Designing a minibinder for a cadherin domain of human Protocadherin Fat 4

Target sequence: SLNSYSTSLMENLPVGSTVLVFNVTDADDGINSQLTYSIASGDSLGQFTVDKNGVLKVLKALDRESQSFYNLVVQVHDLPQIPASRFTSTAQVSIILLDVNDNPPTF

Starting binder: SLMKIATLTMAFPYLVSERQARRLERRVRRAAKELGIPAKRVTVTLERDEKGNPYLEVFVAYLVKEGEYERKHMALFKRIMELAKEIAAQ

Folding the sequences together gives this model.
Amino acid sequence: SLNSYSTSLMENLPVGSTVLVFNVTDADDGINSQLTYSIASGDSLGQFTVDKNGVLKVLKALDRESQSFYNLVVQVHDLPQIPASRFTSTAQVSIILLDVNDNPPTF
Amino acid sequence: SLMKIATLTMAFPYLVSERQARRLERRVRRAAKELGIPAKRVTVTLERDEKGNPYLEVFVAYLVKEGEYERKHMALFKRIMELAKEIAAQ
């Protein structure tokens, strides 16, 4: 079945900040080191990236007035090819940007 | 109905130390439990932005029923905001 994630980010998150970590319900092991992640759709401006450890991160500064919602499809597949039995899995990630104006003044 | 994985990431540029990170993490874990949110992961880390400025990053992951997501997520967000302000005042 399809994995579904709902994510909220404060819009002031710096570039490089964690959006989510895939497989948060499973223990890490050697199998996870063989996986490759890619964003298949939903990020036409390239705001996000997935690193080799399955961590979805902010790649470009967020702007809630420009775009406050994203619906990403992320694909997971084996890095070394397995003949004939290769699997590709998908995850749906809903991202909502939250307003920073609830923060205390920081001048 | 169906369960989903919810995550929340917040950045606090006015919290800047490892001591504050440890205090905030403990309080966030407690607050999640009190809100009935059995968090799978709570981390609070000291990070630096592209300009080198320190901040604390809060990351929470939890399982939630789809019909309960909005209420629980907003409650957690508001509580973490309150906790961060309390720690900053110390």

All structures and binding outcomes here come from prediction, and none has been measured.

1. Q: The starting binder is the first template. What do Ala11Val, in its first strand, and Met81Tyr, in its second helix, do? A: Computed binding goes down sharply. Ala11 rests against the target's Leu13, and Met81 against its Asp102, but the variant has no reliable docked position. Both replacements are bulkier, so crowding at either site is a possible cause.

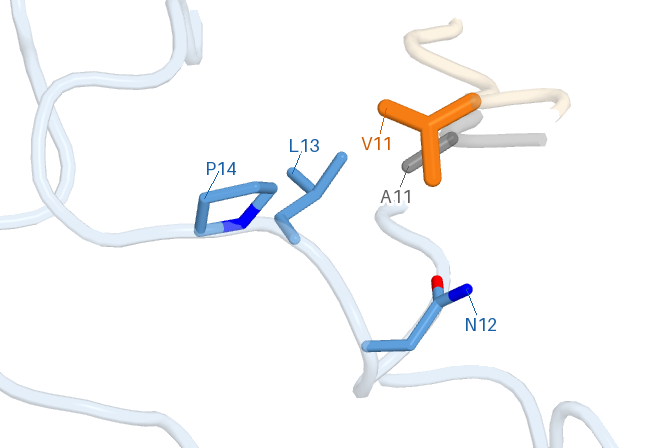
Ala11Val beside the target's Asn12, Leu13 and Pro14, with the old side chain gray, the new one orange and target residues blue. These views use one predicted model apiece and draw its polar contacts as dashes; some don't hold up in repeat predictions, and the text doesn't count them.

2. Q: What follows from Phe77Met alone, in the second helix? A: Computed binding goes down. Methionine still touches the target's Leu98, but a flexible chain probably fills this greasy spot less well than a flat ring. Elsewhere, the binder's Glu57 loses its hydrogen bond to the side chain of the target's Thr18.

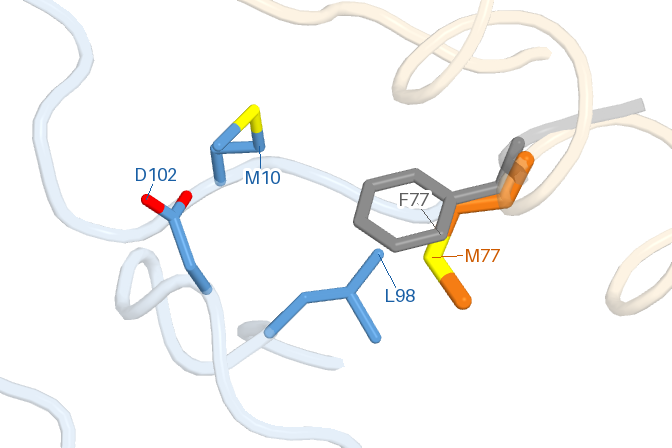
Phe77Met with the target's Met10, Leu98 and Asp102.

3. Q: How does the binder fare with Tyr55Met in the third strand and Tyr69Gln in the second helix? A: Computed binding goes far down, and no convincing complex forms. In the template, Tyr55 lies against the target's Pro14 and hydrogen-bonds to its Ser17, while Tyr69 touches its Ser6. Losing either ring could be responsible.

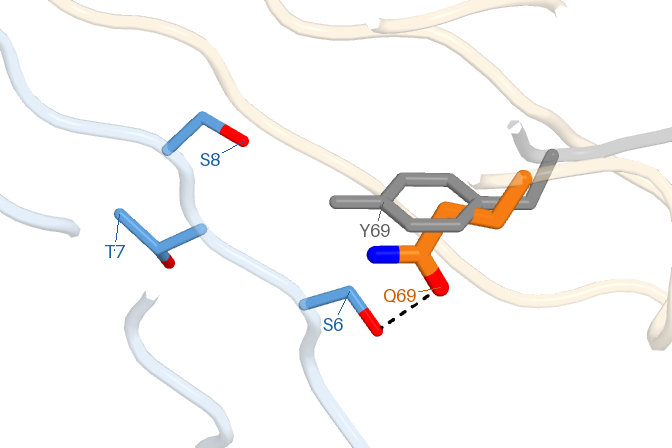
Tyr69Gln near the target's Ser6, Thr7 and Ser8.

4. Q: What about the loop changes Pro13Glu and Glu50Arg? A: There is a steep drop in computed binding. The binder's Pro13 only grazes the target's Asn12, and Glu50 leans on its Val15. The variant cannot be placed with confidence, which these light contacts hardly explain, though proline may help shape its loop.

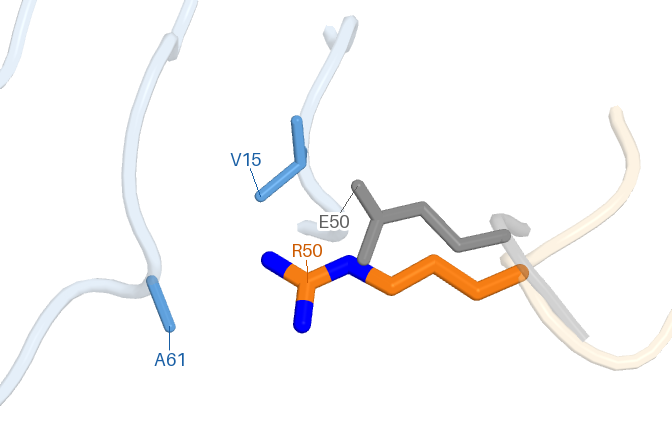
Glu50Arg, laid onto the template's pose, with the target's Val15 and Ala61.

5. Q: What happens with Thr7Gln in the first strand, together with Phe77Gly? A: Computed binding goes down a long way, leaving no dependable pose. The template's Thr7 pairs its backbone with the target's Ser6 and Ser8, hydrogen-bonds to the target's Thr7 and touches its Leu20. Glutamine may be too long here, while glycine removes the ring that meets the target's Leu98 and may loosen the helix.

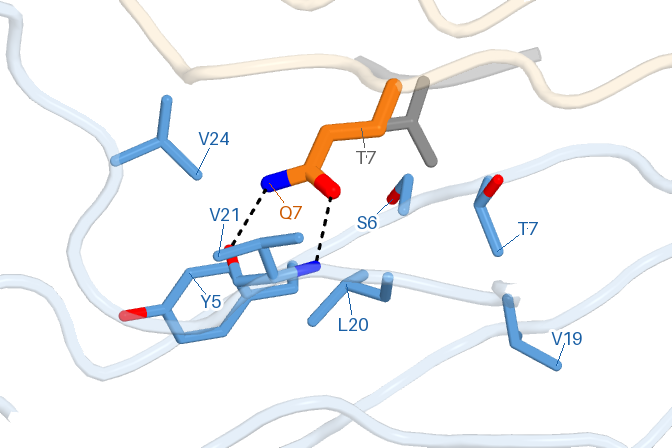
Thr7Gln among the target's Tyr5, Thr7, Leu20 and neighbouring residues.

6. Q: Where does Thr7Asn with Glu50Arg lead? A: Computed binding goes down. Asparagine preserves the backbone pairing but rests against the target's Thr7 without hydrogen-bonding to it, a plausible cost. Arg50 touches the target's Val15 as glutamate does, so arginine there does not by itself prevent modelled docking.

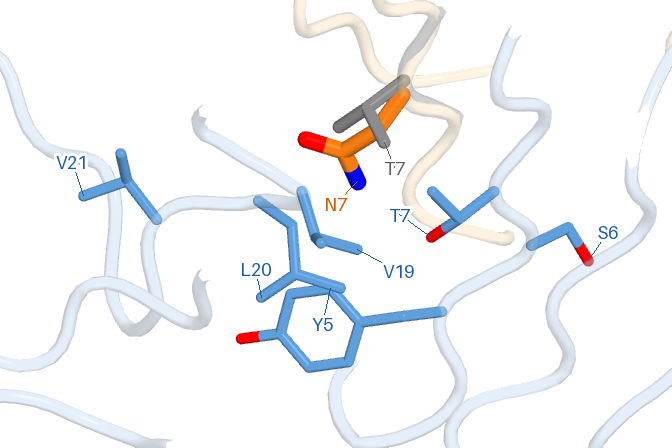
Thr7Asn with the target's Thr7, Val19 and Leu20.

7. Q: And if Pro13Asp accompanies Phe77Gly? A: Down goes computed binding, by a wide margin. The variant finds no trustworthy placement. It gives up both the loop proline near the target's Asn12 and the ring against its Leu98, and their effects cannot be separated.

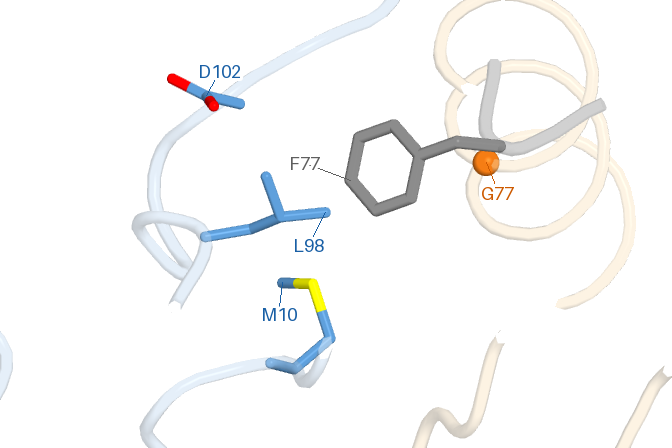
Phe77Gly with the target's Met10, Leu98 and Asp102.

8. Q: What do Thr7Phe and Tyr55Phe bring? A: Computed binding goes down heavily. Phe7 reaches the target's Tyr5, Leu20 and Val24, but hydrogen bonds from the binder's Ile5, Thr9 and Glu57 to the target's backbone disappear, suggesting that the ring disturbs the fit. Phe55 stays on the target's Pro14 but lacks the hydroxyl that bonds to its Ser17.

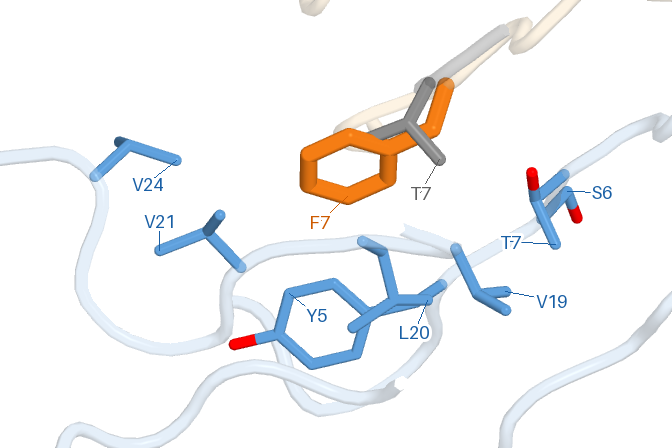
Thr7Phe among the target's Tyr5, Thr7, Leu20 and Val24.

9. Q: What is the effect of Ala61Thr, in the third strand, with Met81Lys? A: Computed binding holds about level, and the template is retained. Thr61 loses alanine's contact with the target's Val24, and Lys81 settles on the target's Met10 instead of Asp102. The second helix gains contacts while the first strand loses some, which may balance out.

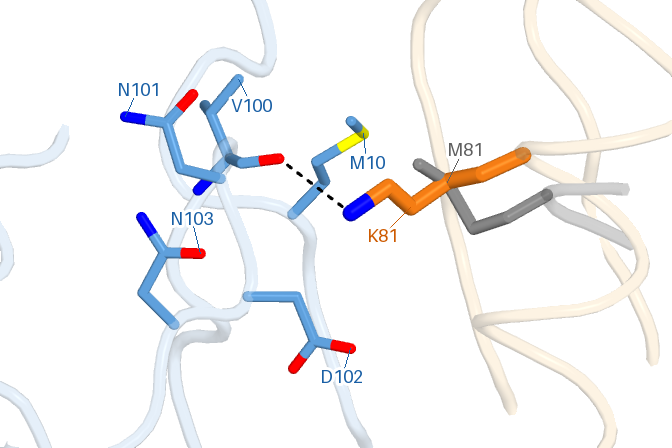
Met81Lys near the target's Met10, Val100 and Asp102.

10. Q: How do Met81His and Lys85Ser, both in the second helix, turn out? A: They send computed binding down. His81 leaves the target's Asp102 and merely brushes its Met10 and Val100, while binder position 85 has no lasting contact before or after. The binder's Ile5 also loses its backbone bond to the target's Ser4, so both ends of the interface may loosen.

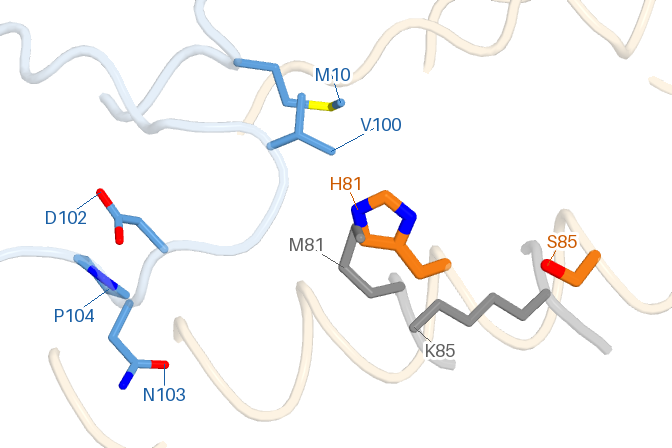
Met81His and Lys85Ser with the target's Met10, Val100 and Asp102.

11. Q: What comes of Thr7Tyr and Thr9Ser in the first strand? A: Computed binding goes down steeply. Tyr7 adds contact with the target's Tyr5 and a hydrogen bond to its Val21 backbone. However, Ser9 lacks threonine's bond to the target's Val19 backbone, and pairing with its Ser4 is lost. As with phenylalanine, a ring at position 7 may cost more in strand alignment than it adds in packing.

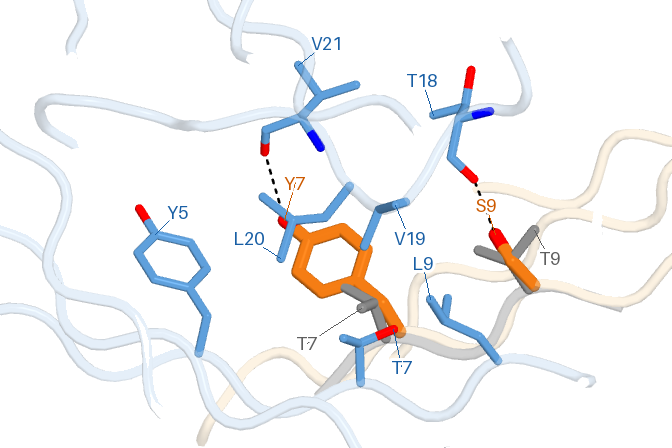
Thr7Tyr and Thr9Ser with the target's Tyr5, Thr18, Val19 and Val21.

12. Q: What does Tyr69Phe do on its own? A: Computed binding is essentially unchanged, and the template stays. The ring still sits on the target's Ser6, so the hydroxyl appears dispensable.

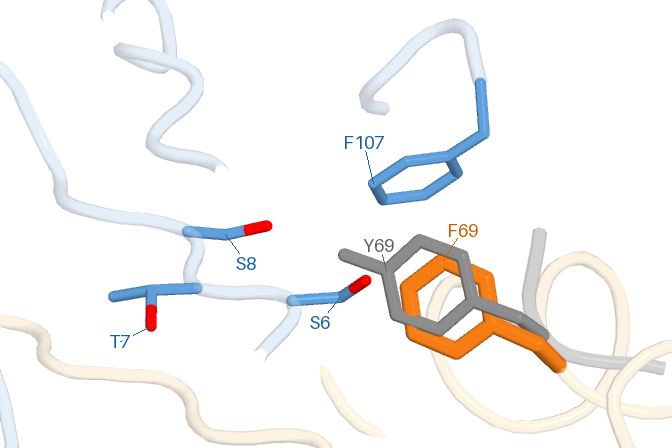
Tyr69Phe near the target's Ser6, Thr7 and Ser8.

13. Q: What results from Thr7Ser with Met81Lys? A: Computed binding goes up, and this variant becomes the template. Ser7 gives up touching the target's Leu20 but keeps the strand pairing and adds hydrogen bonding to its Thr7 and Val19, while the binder's Thr9 lets go of Val19. Positively charged Lys81 forms a salt bridge with the target's Asp102. A closer strand fit and charge pairing could each contribute.

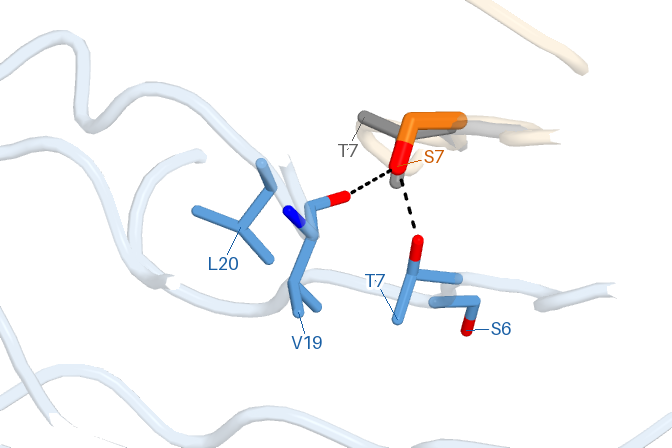
Thr7Ser with the target's Ser6, Thr7, Val19 and Leu20.

14. Q: How does Ile5Gly, early in the first strand, affect this template? A: Computed binding goes up, so the change is carried forward. Isoleucine packs against the target's Leu2 and Tyr5, with a backbone bond to its Ser6; glycine sheds the packing and pairs with both Ser4 and Ser6. Removing the side chain probably lets the strands draw together. The gain comes even though the binder's Lys81 loses its salt bridge.

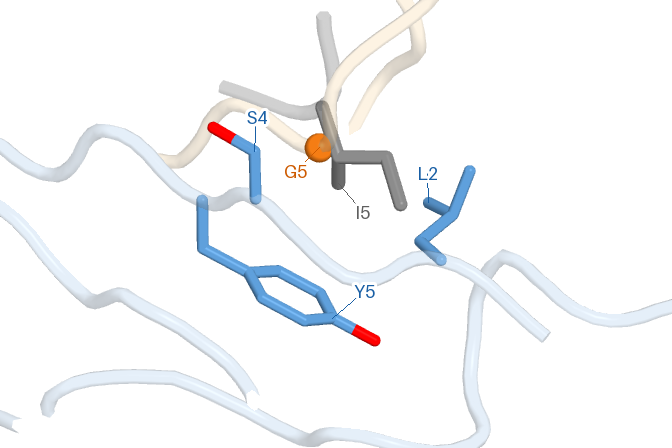
Ile5Gly beside the target's Leu2, Ser4 and Tyr5.

15. Q: What does Tyr69His do to the new template? A: Computed binding barely moves, and the change is not kept. Here Tyr69 touches the target's Ser6 and hydrogen-bonds to its Ser8, whereas histidine makes no persistent contact. This position seems to contribute little, which casts suspicion on Tyr55Met in variant 3.

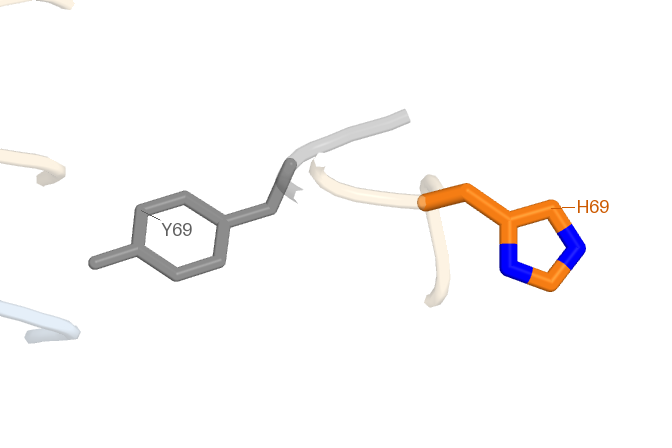
Tyr69His, with the old binder laid onto the new pose and no target residue near enough to draw.

16. Q: What about Gly5Ser with Phe59Leu in the third strand? A: With these, computed binding goes down. Ser5 touches the target's Tyr5 but loses the backbone bond to its Ser4, echoing isoleucine. Phe59 covers the target's Thr18, Leu20 and Val21, a patch that the smaller leucine only skims. Either loss could matter.

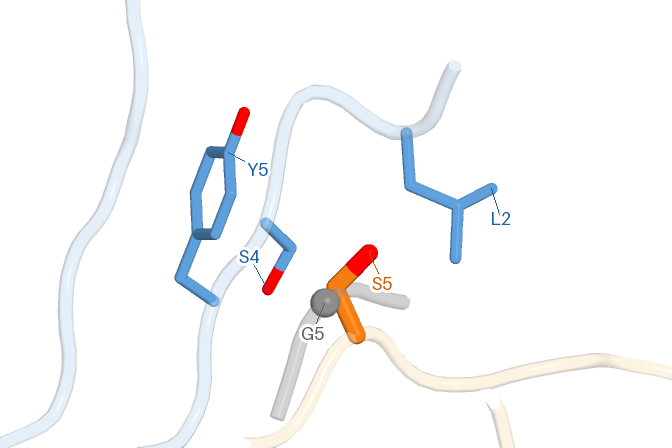
Gly5Ser beside the target's Leu2, Ser4 and Tyr5.

17. Q: How do Thr9Phe and Pro13Ser fare? A: Computed binding goes down drastically, with no credible complex. The template's Thr9 pairs with the target's Ser8 and Met10, nestles against its Leu13 and Thr18, and hydrogen-bonds to the Thr18 backbone. A ring probably fits poorly there, although every variant replacing the binder's Pro13 has also lost its pose.

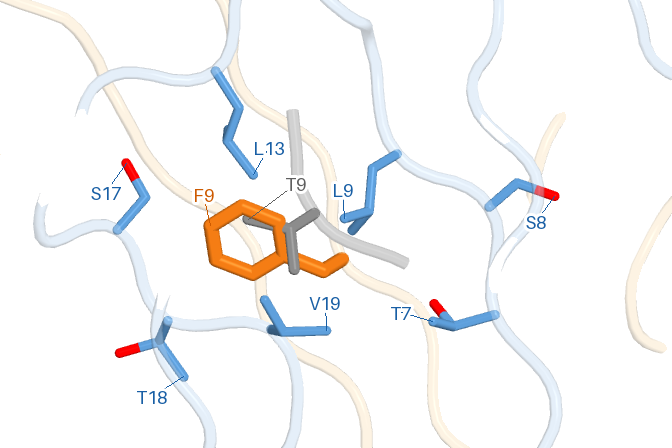
Thr9Phe among the target's Ser8, Leu13, Thr18 and Val19.

18. Q: What happens with Ser7Thr and Glu50Ser? A: Computed binding goes down. Threonine keeps the strand pairing and the bond to the target's Val19 backbone, but loses serine's hydrogen bonding to the target's Thr7. Ser50 no longer holds contact with the target's Val15. The result fits a preference for serine at position 7 without isolating it.

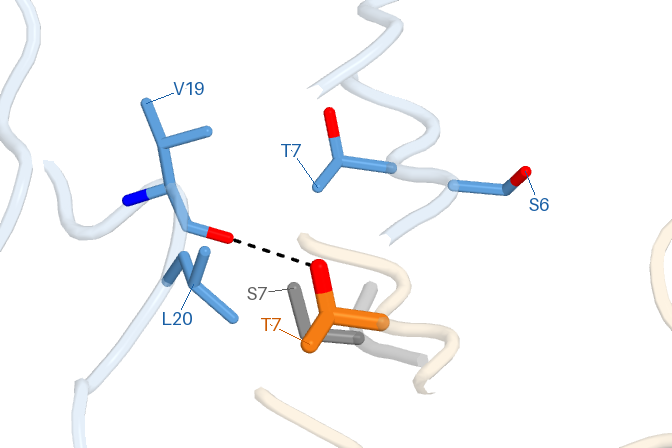
Ser7Thr with the target's Ser6, Thr7, Val19 and Leu20.

The best design is variant 14, which carries Ile5Gly, Thr7Ser and Met81Lys. Its computed binding is far above the start's, and its interface is confidently predicted.

Final binder: SLMKGASLTMAFPYLVSERQARRLERRVRRAAKELGIPAKRVTVTLERDEKGNPYLEVFVAYLVKEGEYERKHMALFKRIKELAKEIAAQ

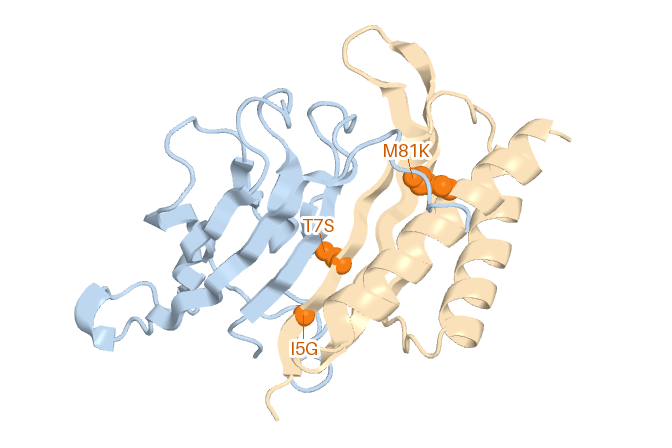
The whole final complex, with the target pale blue, the binder pale orange and side chains that differ from the start as orange spheres.

The predictions favor a binder whose first strand pairs closely, backbone to backbone, with the target from Ser4 to Met10. Small residues suit that strand: glycine at binder position 5, serine at 7 to hydrogen-bond with the target's Thr7 and Val19, and threonine at 9 to reach its Thr18. Only the glycine's benefit is shown in isolation.

Around the strand, the favored design keeps aromatic rings: the binder's Tyr55 on the target's Pro14 and Ser17, Phe59 over its Thr18, Leu20 and Val21, and Phe77 on its Leu98. The binder's Glu57 hydrogen-bonds to the target's Thr18. Its Lys81 ends up touching the target's Met10 and bonding to the Asp102 backbone, while binder position 69 tolerates phenylalanine or histidine.

The predictions argue against bulky side chains at binder positions 5, 7 and 9, against giving up the ring at 77 and, less certainly, against replacing Tyr55, Phe59 or Pro13. On this target, extra side-chain packing appears to be a poor trade when it costs backbone hydrogen bonds.